Scientist: The target is thioredoxin from Paenibacillus aquistagni.

Target sequence: MNEVSGEQVKAALREGTVLPLMDALYVYSPFCGTCRLAERLLEVVNESLPDCRLMKLNIMRHPDLAAQLRIKSVPCVIKWHSSHPEKQSKYIYAMHSVTHLYEELQGRFDQ

Starting binder: GSKEEEVQMNLVRGFRKLKEKNPDLTDDDMEKAENKIHALMKKKYKKLGIAEEDWTQKEIDKVINSPEVDKIVEEVKANR

The predicted pose of the binder on its target:
Amino acid sequence: MNEVSGEQVKAALREGTVLPLMDALYVYSPFCGTCRLAERLLEVVNESLPDCRLMKLNIMRHPDLAAQLRIKSVPCVIKWHSSHPEKQSKYIYAMHSVTHLYEELQGRFDQ
Amino acid sequence: GSKEEEVQMNLVRGFRKLKEKNPDLTDDDMEKAENKIHALMKKKYKKLGIAEEDWTQKEIDKVINSPEVDKIVEEVKANR
């Protein structure tokens, strides 16, 4: 799972779309114990979903992006609509299991 | 959010305030400062019996605005 730069995210938000940069963004803190577990689960999911460009962002490095991305807490995964980037993104705060995260991210966000 | 998740967002807001107070800090400066300040908070509040998951915005801001953090910022700038 690759780290995205804060500059790339800011540029994408200014352009009105995160595509083709990423389909989903895992937002984390290096000081967060539950983020370590979430990352392990998401690494497994990422290996199983090659069609989902899952990137990660260290929110402590980019405190201004927390507000721009409308993040309430970490860990968080944001999933964007692949065909309609203007549609509302999905915010995933529950990091229960590989199965749960796999279902959330597997690309059925076309409604 | 859990208590731990809330503390992380309180830290984000605290470090945003630090960057606003010190707009000349680079991204590398901020990374070094954040690591040192987080370690300082852990040491200070462990002595007071306050677990990290219970750190409030007030407790975080108290350290952010302390002379010890001012020294950390100066050291980080000096070591460029």

All structures and binding effects here are computed, and none has been tested by experiment.

What does K62A do, in the binder's third helix?

Colleague: The starting design has no reliable placement on the target, so Lys62 has no known partners. The mutation is computed to be favorable, and this variant becomes the running best. Ala62 makes no consistent contact with the target. Alanine suits helices and might help indirectly, but the contacts don't explain the gain.

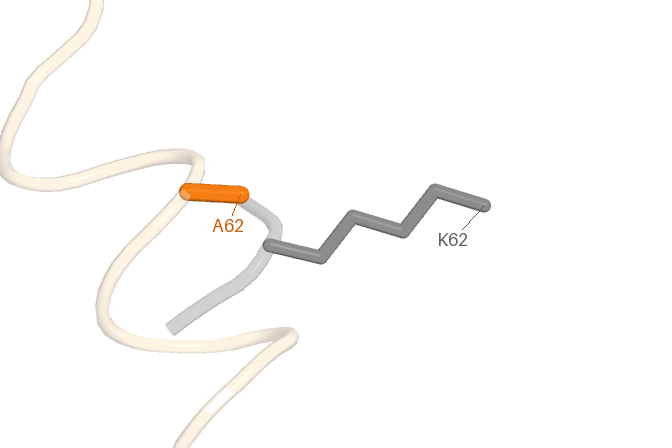
K62A is shown with no target residue near enough to draw; close-ups use gray for the old side chain, orange for the new and blue for target residues. Each close-up shows one of several predicted models, with close polar atoms joined by dashes; the text counts only contacts that most of the models share.

Scientist: How about R16E, in the first helix?

Colleague: The binder's Arg16 rests against the target's Pro63. With glutamate there, predicted binding is weaker, and the model no longer settles on a placement. The target's Asp64 is close by, so reversing the charge may introduce repulsion. Lysine-free or not, the new side chain is also shorter, which may cost some packing. The running best keeps Arg16.

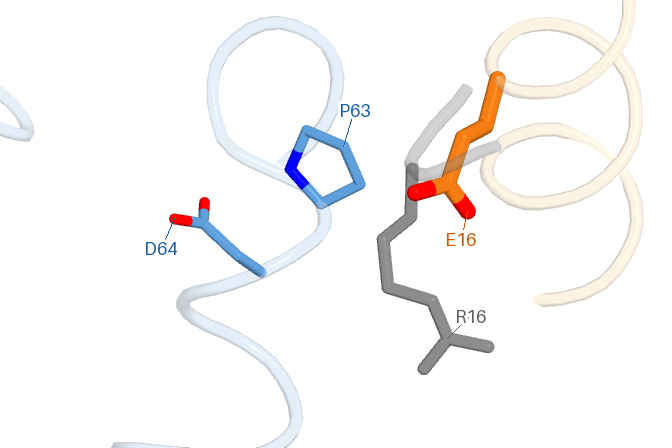
R16E is shown with the target's Pro63 and Asp64.

Scientist: And M9L, on the same helix?

Colleague: Met9 lies along the target's loop residues Ile71, Lys72 and Ser73. The variant is expected to be a weaker binder. Leu9 keeps Lys72 and Ser73 but misses Ile71, perhaps because a shorter, branched chain cannot follow the loop as methionine does. Elsewhere, new polar contacts form with the target's Arg61, while the binder's Glu4 loses its hydrogen bond to the target's Thr34. Met9 stays.

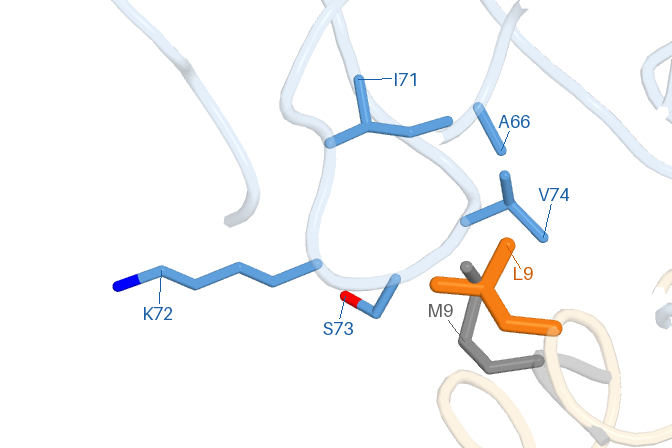
M9L is shown with the target's Ala66 and Ile71 through Val74.

Scientist: What happens one turn earlier, with E5Q?

Colleague: The binder's Glu5 packs against the target's Ser73. Changing it gives a predicted gain, so E5Q joins K62A in the running best. Gln5 touches the same serine, and no new contact accounts for the result. Glutamine has nearly the same shape without the charge, which may make it less costly to shield from water.

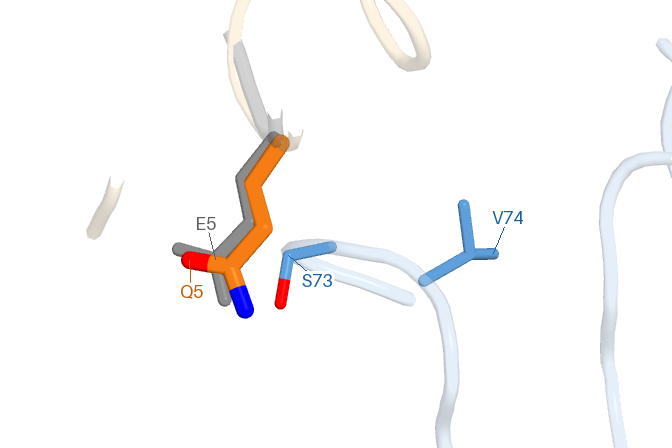
E5Q is shown with the target's Ser73 and Val74.

Scientist: What does the model make of F15D?

Colleague: Phe15, further along the first helix, sits on the target's Met60 and Pro63. The mutation is computed to be strongly unfavorable and is dropped. No dependable binding arrangement remains. Those target side chains are nonpolar, and a small, charged aspartate probably covers them poorly while giving up water it would rather keep.

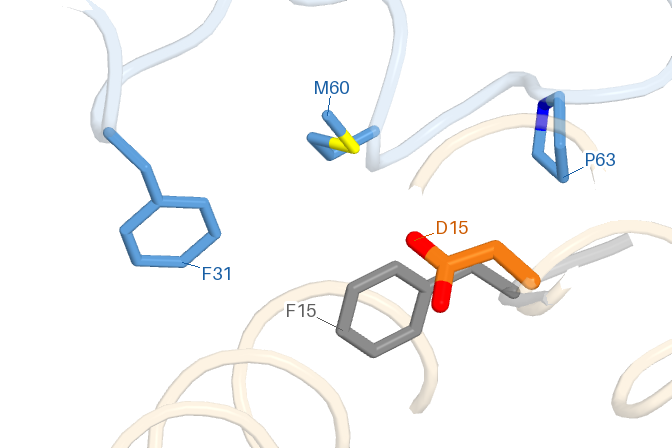
F15D is shown with the target's Phe31, Met60 and Pro63.

Scientist: What about E4L, near the binder's amino terminus?

Colleague: Glu4 nestles against the target's Cys32 and Thr34, hydrogen bonding to Thr34 and to the backbone of Gly33. Leucine brings a large predicted loss, so Glu4 remains. The variant cannot be placed with confidence. Gly33 and Thr34 begin a target helix, where exposed backbone NH groups typically welcome a carboxylate. Leucine has no way to accept their hydrogen bonds.

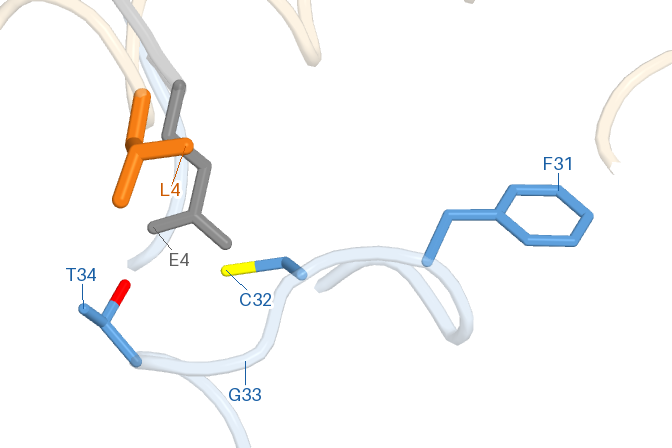
E4L is shown with the target's Phe31, Cys32, Gly33 and Thr34.

Scientist: Back at position 5, how does Q5F fare?

Colleague: In the running best, Gln5 touches the target's Ser73. Predicted binding is weaker with phenylalanine, and glutamine is retained. The ring spreads across the target's Ile71, Lys72, Ser73 and Val74, but the binder's Met9 loses Lys72 and Ser73, and its Gln8 loses Val74. Despite added packing around the target's Phe31, the ring seems to take over surface that its neighbors already use well.

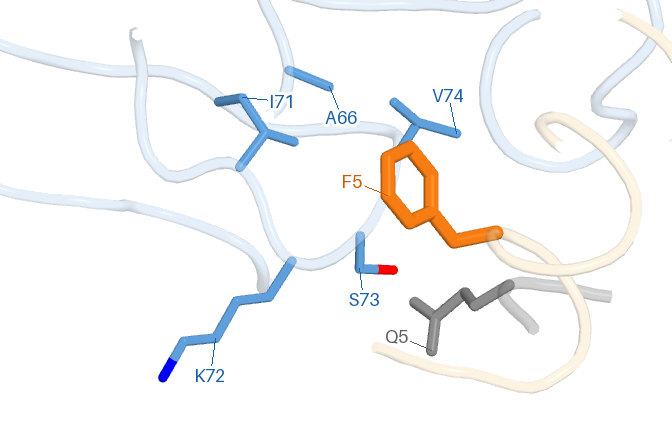
Q5F is shown with the target's Ala66 and Ile71 through Val74.

Scientist: And N35F, in the binder's second helix?

Colleague: Asn35 only grazes the target's Phe31. Predicted binding is essentially unchanged, so the running best stands. Phe35 does pack against the target's Pro30 and Phe31, chemically reasonable partners for an aromatic ring. The contacts leave it unclear why that brings no net benefit.

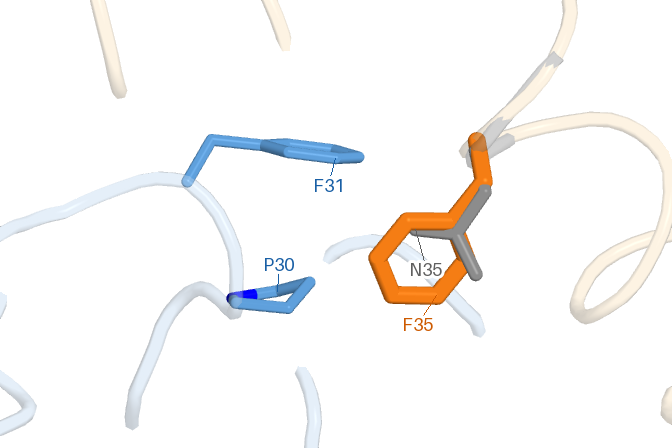
N35F is shown with the target's Pro30 and Phe31.

Scientist: What comes of E52D, in a binder loop?

Colleague: Glu52 has just a glancing contact with the target's Phe31. This variant is expected to bind more weakly and is set aside. Asp52 has no lasting target contact, and the binder's Glu34 loses its hydrogen bond to the target's Asn58. The shorter side chain may shift the binder slightly, but such small changes offer no firm explanation.

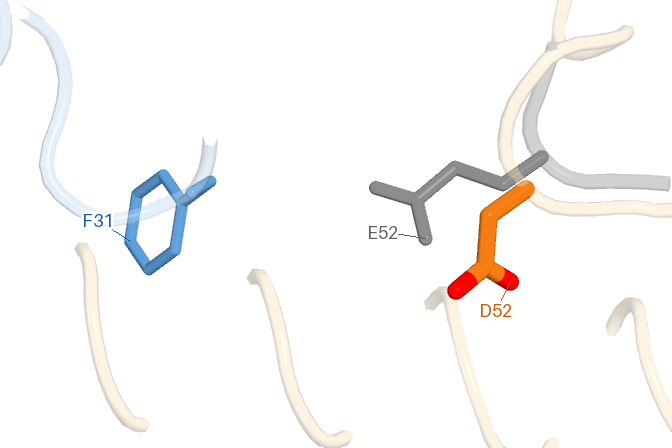
E52D is shown with the target's Phe31.

Scientist: How does the same substitution go at position 4, E4D?

Colleague: There the binder's glutamate packs against the target's Cys32 and Thr34 and bonds to Gly33 and Thr34. Predicted binding is much weaker, and Glu4 is kept. Asp4 still hydrogen bonds to the target's Thr34, but the Gly33 backbone bond and the packing disappear. The binder's Gln8, Met9 and Phe15 also lose contacts, though Phe15 picks up the target's Phe31. Charge alone appears insufficient without glutamate's reach.

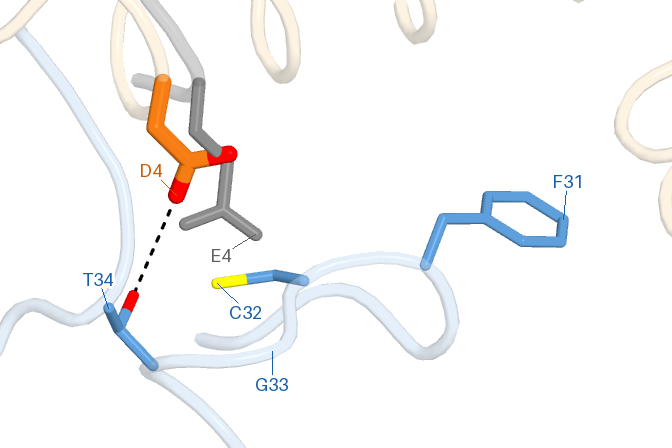
E4D is shown with the target's Phe31, Cys32, Gly33 and Thr34.

Scientist: And E4M?

Colleague: It replaces that same Glu4, with its packing and hydrogen bonds at the start of the target helix. The result is a large predicted loss, and methionine is not adopted. The binder's position on the target becomes uncertain. Methionine has the length but no carboxylate. Taken with leucine and aspartate, this suggests the site needs both reach and a good hydrogen bond acceptor.

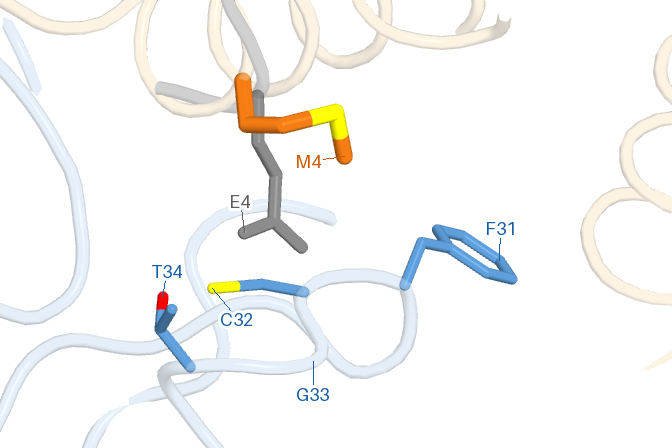
E4M is shown with the target's Phe31, Cys32, Gly33 and Thr34.

Scientist: What does K19W do?

Colleague: Lys19, in the binder's first helix, touches the target's Pro63 and sits near the like-charged target Lys10. The mutation is computed to be unfavorable, so Lys19 stays. Trp19 keeps Pro63 and hydrogen bonds to the backbone of the target's Met60. However, the binder's Phe15 loses Pro63, and its Asp27 loses the target's Arg61 and His62. The bulky ring may disrupt more than it gains by removing the repulsion.

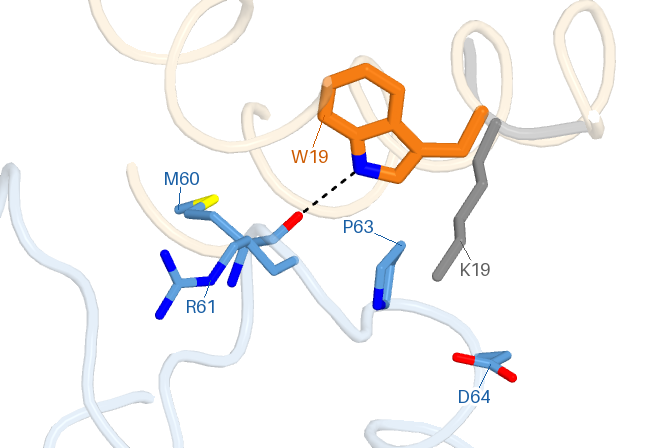
K19W is shown with the target's Met60, Arg61, Pro63 and Asp64.

Scientist: How about V12F?

Colleague: The binder's Val12 sits against the target's Ile59, Met60 and Pro63. The variant is expected to be a weaker binder and is not carried forward. Phe12 keeps those partners and adds the target's Ala66, and new contacts appear at the target's Phe31 and Arg61. But the binder's Leu11 and Phe15 both come off Met60, and Phe15 also leaves Pro63. The larger side chain probably pushes its neighbors away from this nonpolar patch.

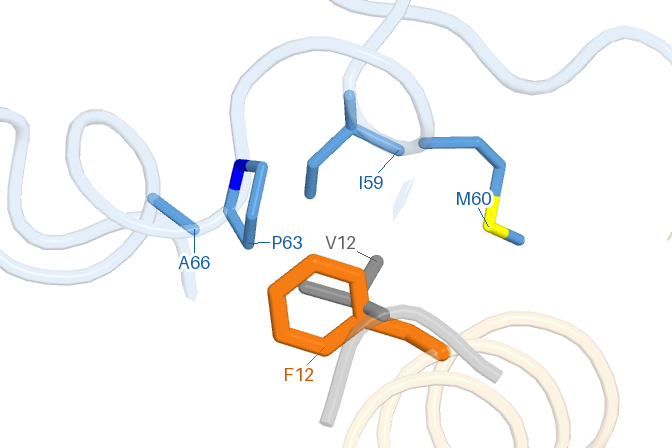
V12F is shown with the target's Ile59, Met60, Pro63 and Ala66.

Scientist: What happens with D27K, in the second helix?

Colleague: The binder's Asp27 lies against the target's Arg61 and His62. Lysine is computed to be strongly unfavorable, leaving the running best as it is. The model finds no trustworthy complex. A longer, positive side chain beside Arg61 would plausibly be repelled where aspartate is attracted.

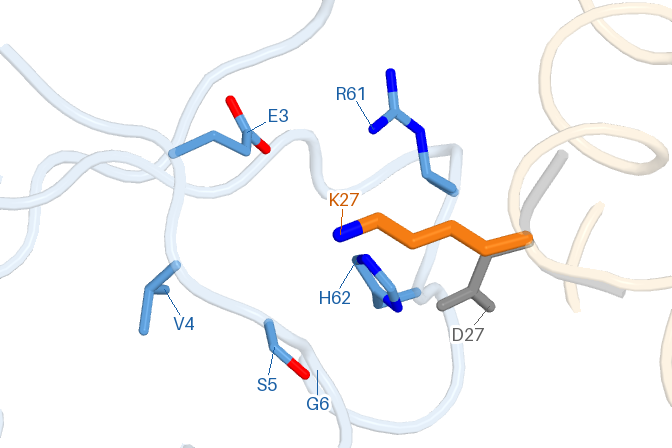
D27K is overlaid on the earlier design's pose, with the target's Glu3 through Gly6, Arg61 and His62.

Scientist: Returning to position 15, what about F15I?

Colleague: Phe15 covers the target's Met60 and Pro63. With isoleucine, predicted binding is about the same, and Phe15 is retained. Ile15 holds Met60 but not Pro63. The binder's Lys19 moves away from the target's Lys10 and bonds to the backbone of the target's Arg61, while the binder's Asp27 loses Arg61. These shifts may offset each other. Alongside F15D, this suggests that nonpolar character matters more here than an aromatic ring.

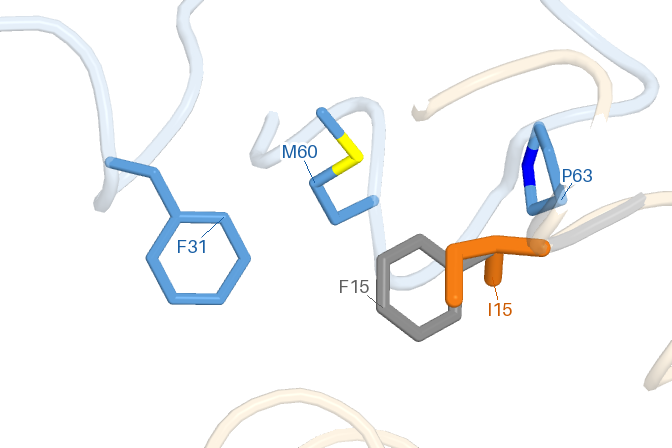
F15I is shown with the target's Phe31, Met60 and Pro63.

Scientist: And E34T, in the second helix?

Colleague: The binder's Glu34 packs against the target's Phe31 and Met60, with hydrogen bonds to Asn58 and the Arg61 backbone. The variant is expected to be a much stronger binder and becomes the running best. Its threonine keeps the packing without either hydrogen bond. The binder's Asp28 gains a salt bridge to the target's Arg61, which Asp27 no longer touches, and its Lys19 leaves the target's Lys10 and Pro63. A compact, neutral residue may suit this nonpolar spot better than a carboxylate and let the helix settle differently.

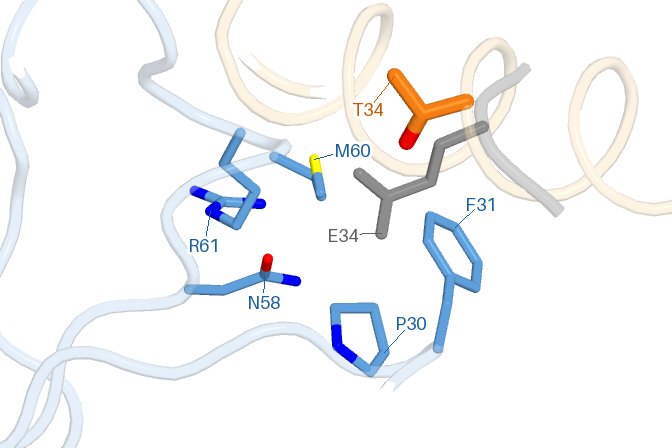
E34T is shown with the target's Pro30, Phe31, Asn58, Met60 and Arg61.

Scientist: Which design is best overall?

Colleague: The one carrying K62A+E5Q+E34T. It has a confidently modeled interface, and its predicted binding is far stronger than the starting design's.

Final binder: GSKEQEVQMNLVRGFRKLKEKNPDLTDDDMEKATNKIHALMKKKYKKLGIAEEDWTQKEIDAVINSPEVDKIVEEVKANR

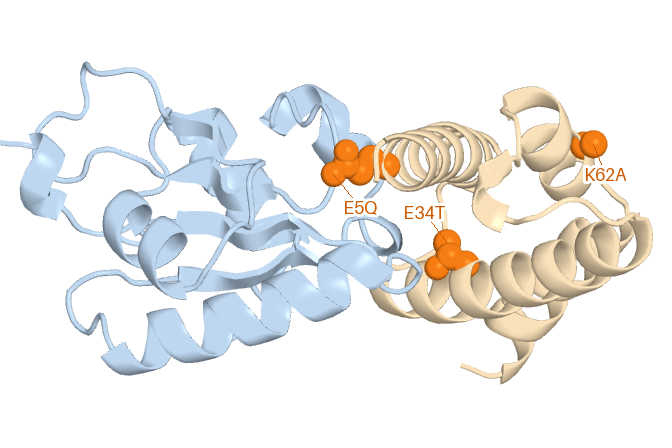
The final complex is shown with the target in pale blue, the binder in pale orange and side chains that differ from the start as orange spheres.

Scientist: So what does this target want from a binder?

Colleague: The predictions favor an interface built on the binder's first two helices. In the first, they favor glutamate at position 4, reaching the target's Gly33 and Thr34, with Gln8 hydrogen bonding to the target's Ser29 and Phe31 backbone. Neutral Gln5 and flexible Met9 suit the target loop around Ser73. The binder's Leu11, compact Val12 and a hydrophobic residue at 15 cover the target's patch of Ile59, Met60 and Pro63, while Arg16 lies against the target's Pro63 and Asp64.

In the second helix, they favor acidic residues around the target's Arg61 and His62: Asp28 and Glu31 form salt bridges to the arginine, and Asp27 touches the histidine. Small, uncharged threonine is preferred at binder position 34, against the target's Phe31 and Met60.

They disfavor shortening Glu4 or making it nonpolar, reversing the charge at binder positions 16 or 27, and putting aspartate at 15. Large rings at 5, 12 or 19 are also best avoided, since each gains contacts of its own while its neighbors lose theirs.